# Nanobody variants against a bacterial DUF4440 domain-containing protein

Target sequence: MDDKGEIVELALAWAEAIVSNDAAAIGAFMADEWVIVGPDGATSRADFLALVASGDLAHDAMHGIGDARVETYGATALYTARMLNSGHFRGQAFTADEWTTDVFVRRGTRWHCVLSHVTGAT

Starting nanobody: EVQLVESGGGLVQPGRSLTLSCAASGFTVSDRDVGWYRQAPGKQRELVAAIVFALRLYADSVKGRFTISRDNAKNSIYLQMNSLRPEDTALYYCAADPLGRSDGNDYWGQGTQVTVSS

In silico complex, binder last:
């Protein structure tokens, strides 16, 4: 399986981990320095996982709409997809429809996400 | 000390837009989680939109129609409401620290009424 195929499988597995709402399982895909960036700035790995661990943020579904774009550059890969996701914030339902780019870096034998960048699709 | 004052509500026809504003004092809007909640008569207060850390969250019912933002220079929080529907009729509240992460307390404004009717 080539690197592009491995990144696609990794992104799907990470989406499944997010929907499991298991902070340790989610965190296994993320480098220590991971951030998610949007219009309001960056959210750190620790802050994101704390929301999951407390139950304040939970995802019910997460999946891509249409084709993903995958580009590899040696030990770096970019995964871009339109992601439809839903969940609950303090028990109140939310949804998002976002373009997301995840940047993966291979260190040793495994790829880890170092950056996610999101913008609203609407 | 911490105060939130909403404005911008009113009566509008379905399909129209409104912008709600929330002026904050006693804290800097970039330092705390912020959000908009609403309460229709006889219903529980529900999430409309929130910025928690830097994540934007929206209720299912407003997806693609409403946008939360904040303006650090004006120390204000906004809700842009497009394609308004009668079911959006409610008292809209601005909130700071809805999870109590900063000091264990949440803070709420008095609310601004939005009525969507023909």
């Amino acid at each position: 399986m080539d690197d592009k195929g491995e990144i696609v499988e990794l992104a799907l597995a990470w989406a499944e981990a997010i929907v499991s709402n298991d902070a340790a399982a989610i965190g296994a895909f993320m480098a220590d320095e991971w951030v998610i960036v949007g219009p309001d700035g960056a959210t750190s790995r620790a802050d994101f996982l704390a929301l999951v661990a407390s139950g304040d943020l939970a995802h019910d579904a997460m999946h891509g709409i249409g084709d993903a774009r995958v580009e590899t550059y040696g030990a770096t890969a970019l995964y871009t997809a339109r992601m439809l996701n839903s969940g609950h914030f303090r028990g109140q339902a939310f949804t998002a429809d976002e373009w997301t780019t995840d940047v993966f870096v291979r260190r040793g034998t495994r790829w880890h996400c170092v950056l996610s960048h999101v913008t609203g699709a609407t | 000390e911490v105060q939130l004052v909403e404005s911008g509500g009113g009566l509008v026809q379905p399909g129209r837009s409104l912008t709600l504003s929330c002026a904050a004092s006693g804290f800097t809007v970039s330092d705390r989680d912020v959000g908009w909640y609403r309460q229709a008569p006889g219903k529980q207060r529900e999430l409309v939109a929130a910025i928690v850390f830097a994540l934007r969250l929206y209720a299912d019912s407003v997806k693609g129609r409403f946008t939360i933002s904040r303006d650090n220079a004006k120390n204000s929080i906004y809700l842009q409401m497009n394609s308004l529907r009668p079911e959006d009729t409610a008292l809209y509240y601005c909130a700071a620290d809805p999870l109590g992460r900063s000091d264990g307390n949440d803070y709420w404004g008095q609310g601004t009424q939005v009525t969507v009717s023909s």

The site on this DUF4440 protein includes a helix bearing Asp47 and Leu51, a loop bearing Asp40, and a stretch from Phe89 and Arg90 to Phe94 and Thr95. The nanobody meets it mainly through CDR2, with help from CDR3 and the framework.

All structures and binding effects described here are computed, not measured. Numbering is sequential along each chain and follows no antibody scheme. Every mutation is in the binder, and each trial is built on and compared with the running best.

## The CDR2 and CDR3 loops

Trial 1 combines Ala54Lys and Pro98Glu. Binder Ala54 lies against target Asp40, Gly41 and Ala42, and the backbones of Ala54 and Pro98 hydrogen-bond to target Thr43 and Arg90, respectively. The pair is predicted to be strongly deleterious. No reliable pose emerges; lysine may be too long for alanine's niche.

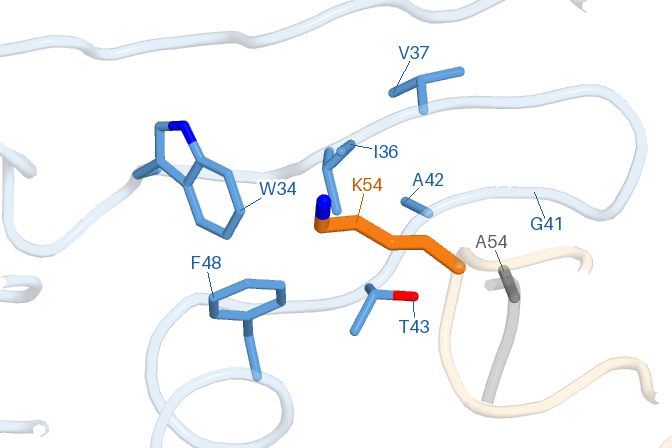
Ala54Lys laid onto the earlier pose near target Ile36, Ala42 and Thr43, with the old side chain gray, the new one orange and target residues blue. Each close-up shows one of several predicted models, with close polar atoms joined by dashes; some don't hold up in repeat predictions, and the text doesn't count them.

Trial 2 makes Asp97Glu and Gly100Leu, at CDR3 positions with no consistent target contact. The modelled interaction gets much stronger, and both are kept. Binder Glu97 and Asp33 gain salt bridges to target Arg90, while Leu100 rests on target Ala50 and Leu51. Longer acidic reach and added hydrophobic cover may both contribute.

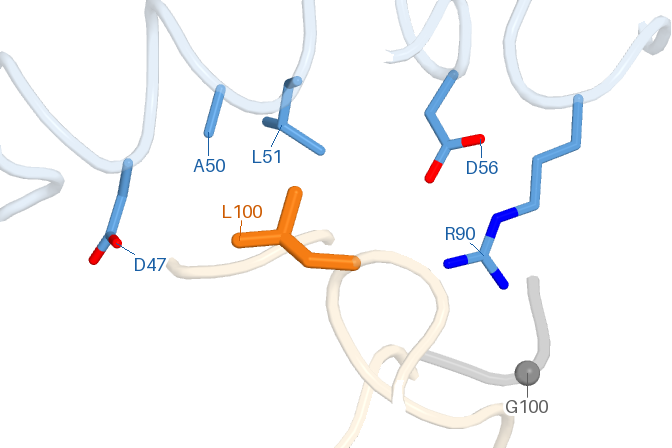
Gly100Leu near target Ala50 and Leu51, with the old binder laid onto the new pose.

Trial 3 pairs Pro98Gly with Arg101Asp. The proline's backbone bonds to target Arg90, and the arginine grazes target Asp56 and Arg90. The predicted effect is strongly deleterious. Gly98 loses the bond and Asp101 makes no lasting contact, perhaps because glycine loosens the loop or aspartate is repelled by target Asp56.

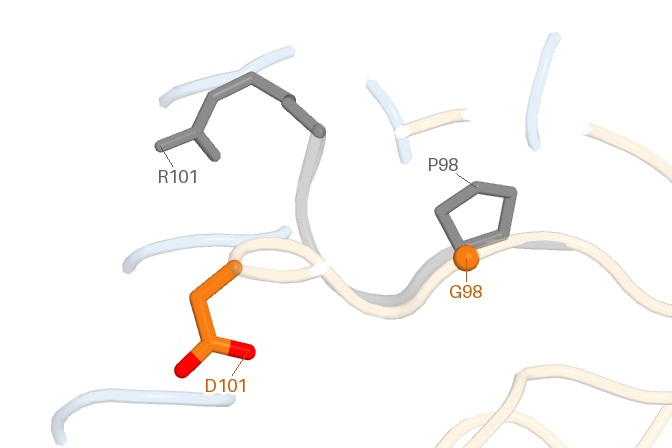
Pro98Gly and Arg101Asp, with the old binder laid onto the new pose.

## The aromatic patch and its surroundings

Trial 4, Leu57Phe, changes a residue seated on target Phe89 and Phe94. The modelled interaction gets weaker. The ring keeps both partners and also reaches the target's own Leu57, but binder Tyr58 loses its backbone hydrogen bond to target Thr95. The extra bulk probably displaces the neighboring backbone.

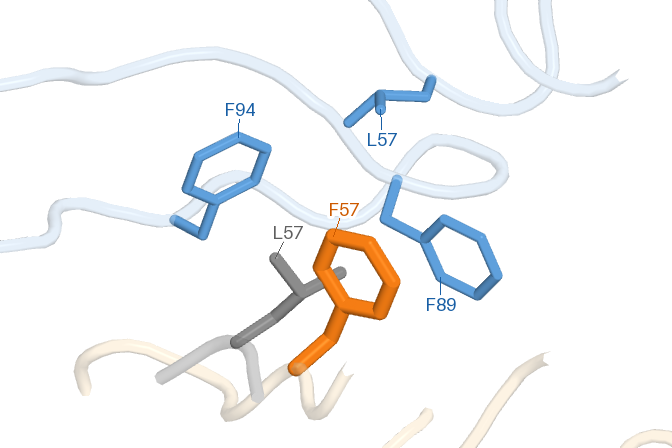
Leu57Phe beside target Leu57, Phe89 and Phe94.

Trial 5 introduces Arg56Gln and Leu57Arg. Binder Arg56 touches target Pro39 and forms a salt bridge with Asp40, while the leucine covers the aromatic patch. Predicted binding is much weaker, with no dependable pose. Removing an ion pair and pressing a charge against phenylalanines could each be costly.

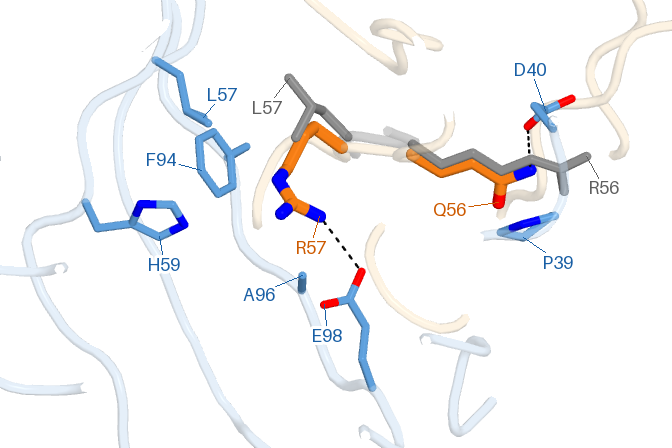
Arg56Gln and Leu57Arg near target Pro39, Asp40 and Phe94.

Trial 6, Leu100Met, alters the side chain lying on target Ala50 and Leu51. It is predicted to be deleterious. Methionine retains only Ala50, suggesting that branched leucine fits this helix surface better.

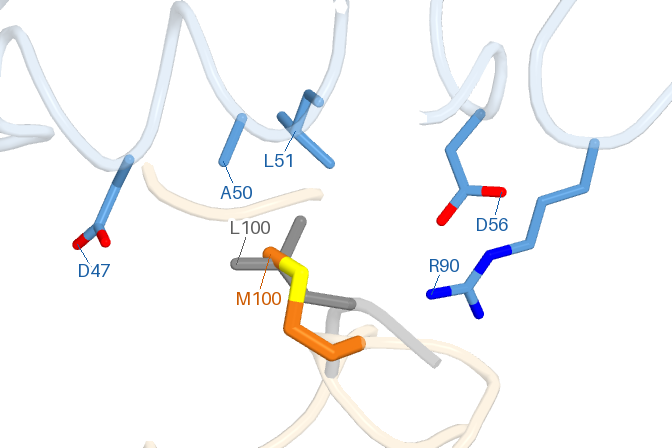
Leu100Met near target Ala50 and Leu51.

## CDR1, CDR2 and the strand edge

Trial 7 combines Asp33Glu and Ala54Val. The aspartate touches target Phe89 and pairs with Arg90, and the alanine sits along target Asp40 to Thr43. The modelled interaction weakens sharply, and the binder cannot be placed reliably. Even modest enlargement may crowd one or both positions.

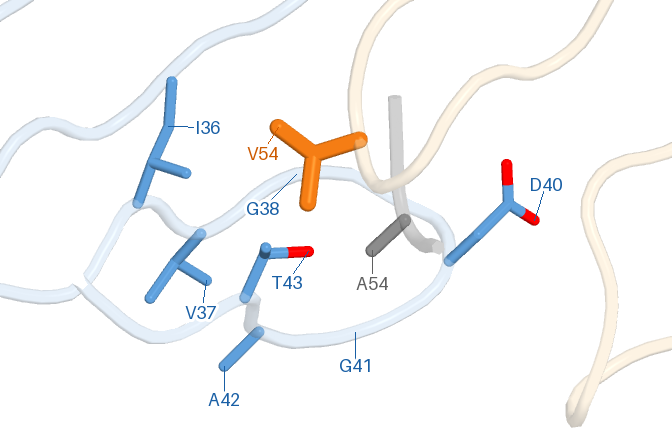
Ala54Val among target Ile36, Gly41, Ala42 and Thr43.

Trial 8 makes Asp33Lys and Leu57Tyr, changing a partner of target Arg90 and the residue on the aromatic patch. Together they are predicted to be strongly deleterious. Without a credible pose, repulsion from Arg90 and crowding by tyrosine remain conjectures.

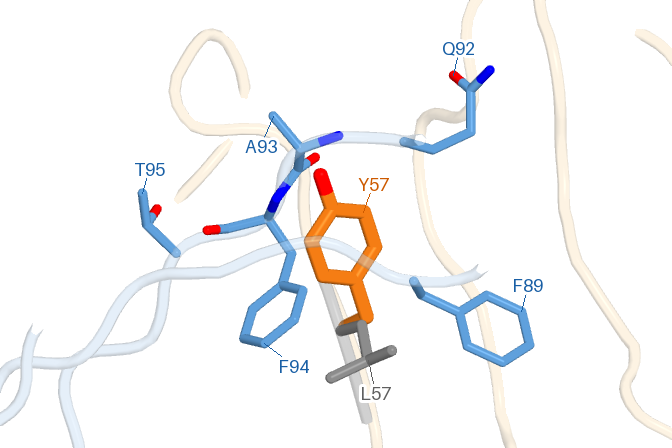
Leu57Tyr laid onto the earlier pose, near target Phe89, Phe94 and Thr95.

Trial 9 pairs Val52Lys with Leu55His. The valine contacts target Leu51 and Phe89, and the leucine target Ile36 and Phe48. Modelled binding becomes far weaker, with no settled pose. Polar side chains probably suit these hydrophobic surfaces poorly.

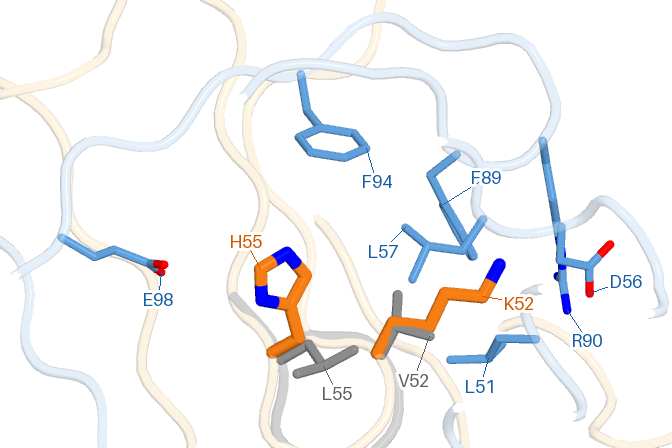
Val52Lys and Leu55His laid onto the earlier pose, near target Leu51, Leu57 and Phe89.

Trial 10 introduces Tyr58Leu and Pro98Tyr, where the binder backbone bonds to target Thr95 and Arg90, respectively. The prediction is strongly deleterious. Leu58 keeps its bond, but Tyr98 only brushes Arg90, and binder Lys63 leaves target Thr95 and Ala96. Proline may help shape CDR3, although its effect is not isolated.

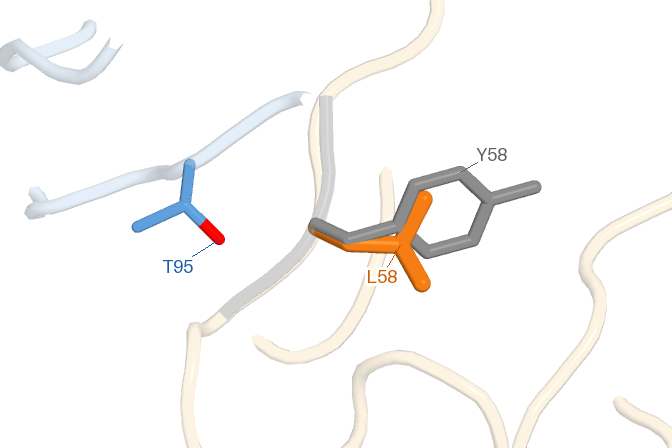
Tyr58Leu beside target Thr95.

## The helix face and the Asp40 loop

Trial 11, Phe53Met, changes the residue against target Thr43, Asp47 and Leu51. It is predicted to be beneficial and joins the running best. Methionine keeps the same partners, while binder Ala54 trades target Asp40 and Gly41 for Ile36. Binder Arg70 gains a hydrogen bond to the target Asp40 backbone, and Arg101 a salt bridge to target Asp56. A flexible side chain may let the surrounding interface settle.

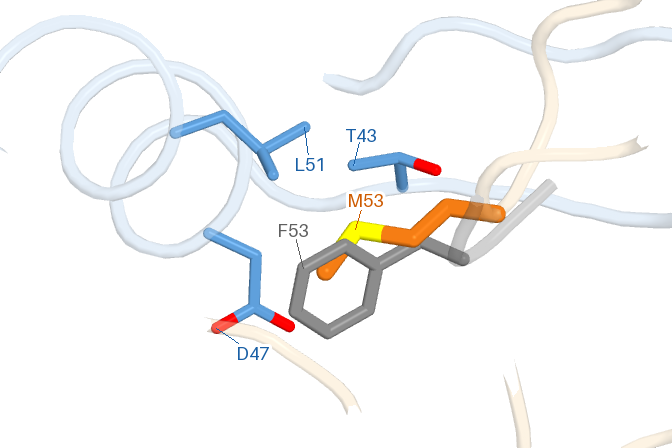
Phe53Met against target Thr43, Asp47 and Leu51.

Trial 12 combines Ile51Lys and Leu57Met. The isoleucine touches target Asp40, and the leucine target Phe89 and Phe94. The modelled interaction gets much weaker, even though Lys51 forms a salt bridge with Asp40 and Met57 keeps both phenylalanines. Losses elsewhere may outweigh the new ion pair: binder Val52, Ala54 and Arg70 lose their contacts with target Leu51, Ile36 and Asp40, respectively.

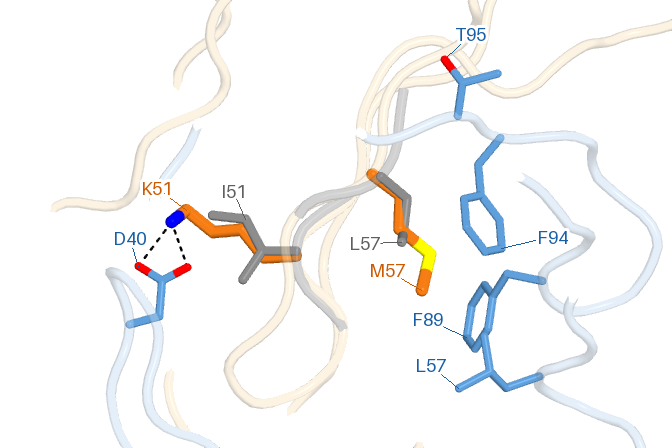
Ile51Lys and Leu57Met near target Asp40, Phe89 and Phe94.

Trial 13 makes Met53Val and Glu97Trp. The methionine spans target Thr43, Asp47 and Leu51, and the glutamate pairs with target Arg90. Predicted binding falls steeply. Val53 reaches only Thr43, while Trp97 lies on target Phe89 and Arg90. That arginine gains binder Asp106 as a partner but loses its bonds to binder positions 33, 97 and 98. Either the shorter reach or the disrupted polar network could be responsible.

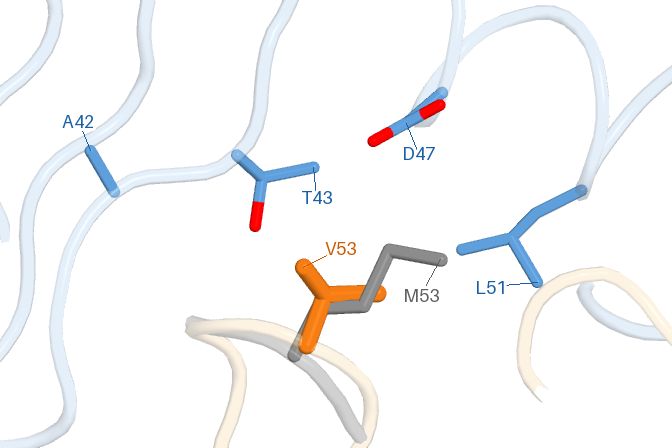
Met53Val near target Thr43, Asp47 and Leu51.

Trial 14 pairs Ala54Tyr with Leu57Tyr. The alanine now touches target Ile36 and Ala42 and bonds to Thr43, and the leucine occupies the aromatic patch. The pair is predicted to be strongly deleterious and yields no trustworthy pose. The rings plausibly exceed the available space.

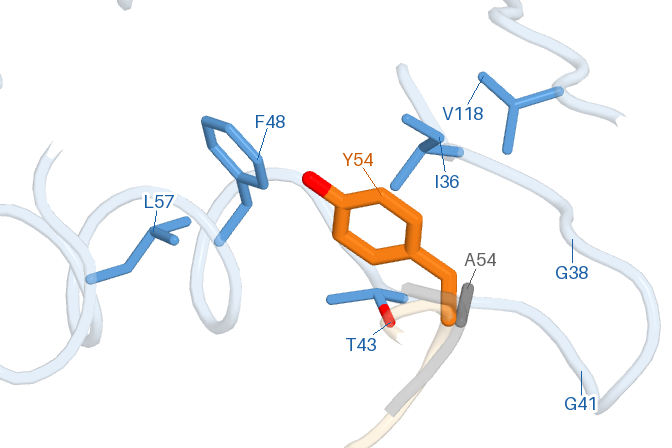
Ala54Tyr near target Ile36, Thr43 and Phe48.

Trial 15 introduces Val52Tyr and Met53Val. Both original residues touch target Leu51, with the valine also on target Phe89 and the methionine on Thr43 and Asp47. The modelled interaction is far weaker and the pose uncertain. Tyrosine may overfill one space while valine underfills the next.

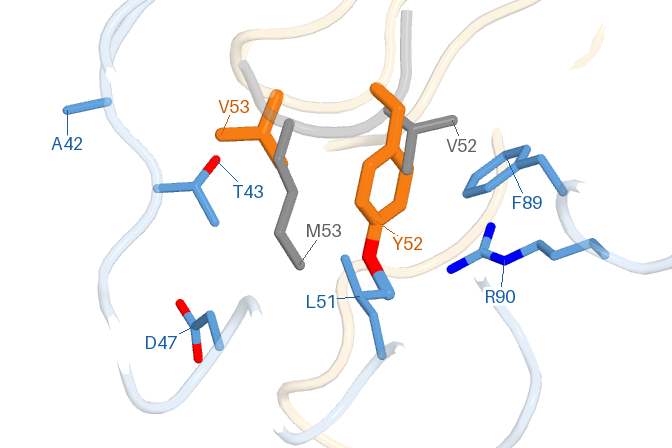
Val52Tyr and Met53Val near target Asp47, Leu51 and Phe89.

## Around target Phe89

Trial 16 combines Asp33Tyr and Tyr58Phe. The aspartate contacts target Phe89 and pairs with Arg90, and the tyrosine's backbone bonds to target Thr95. The modelled interaction gets stronger, and both are carried forward. Tyr33 lies against target Leu51, Phe89 and Arg90, and Phe58 preserves the backbone bond. Binder Tyr37 reaches target Gln92 and the binder Leu99 backbone bonds to Arg90, although Leu100 leaves the helix. Broader packing may repay the lost salt bridge, but neither mutation can take sole credit.

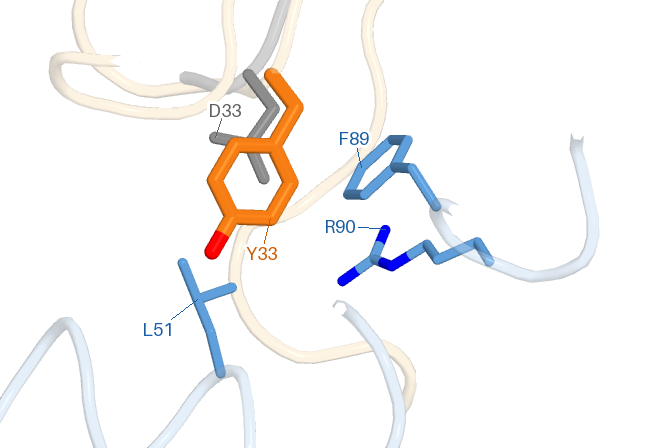
Asp33Tyr beside target Leu51, Phe89 and Arg90.

Trial 17, Leu57Gly, changes the residue resting on target Phe89 and Phe94. It is predicted to be strongly deleterious. Glycine merely skims target Phe94 and Thr95, and a new salt bridge between binder Arg70 and target Asp40 apparently cannot replace the hydrophobic contact.

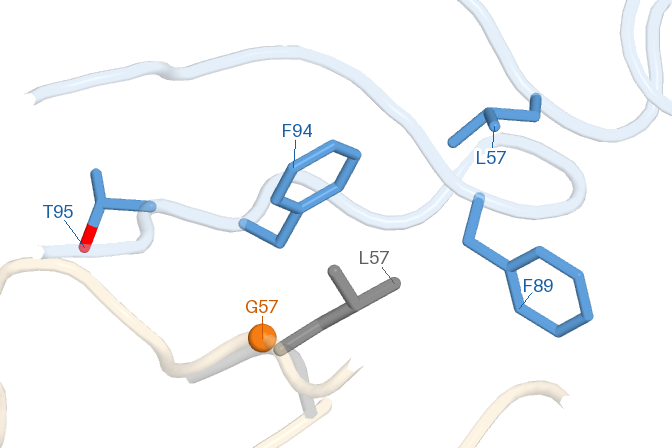
Leu57Gly near target Phe89, Phe94 and Thr95.

## The whole interface

The best design carries Asp33Tyr, Phe53Met, Tyr58Phe, Asp97Glu and Gly100Leu. Its interface is modelled with confidence, and its predicted interaction is much stronger than that of the start.

Final sequence: EVQLVESGGGLVQPGRSLTLSCAASGFTVSDRYVGWYRQAPGKQRELVAAIVMALRLFADSVKGRFTISRDNAKNSIYLQMNSLRPEDTALYYCAAEPLLRSDGNDYWGQGTQVTVSS

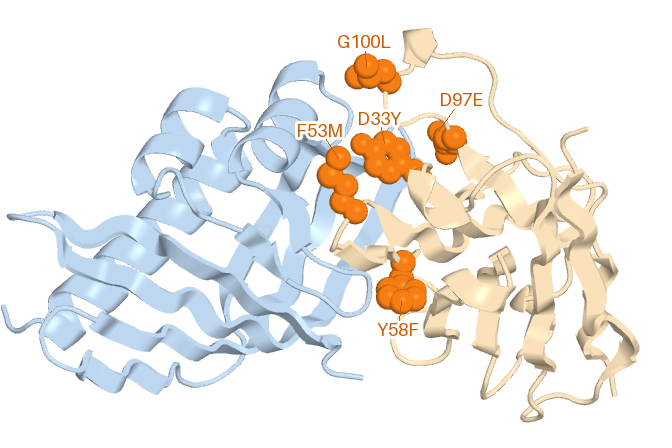
The final complex, with the target pale blue, the binder pale orange and side chains that differ from the start as orange spheres.

The predictions favor closely sized hydrophobic side chains. Single mutations give the clearest evidence: leucine at binder position 57 for target Phe89 and Phe94, and methionine at 53 for the helix face. Leucine also outperforms methionine at 100, though its helix contacts are absent from the final model.

Paired mutations suggest, less firmly, keeping binder Val52 and Ala54 small, Arg56 opposite target Asp40, and the position 58 backbone against target Thr95. Around target Arg90, they favor binder Tyr33 for packing, Glu97 for charge and Pro98 for loop shape.

The predictions disfavor rings or glycine at binder position 57, larger residues at 52 and 54, and new salt bridges gained at the expense of hydrophobic packing.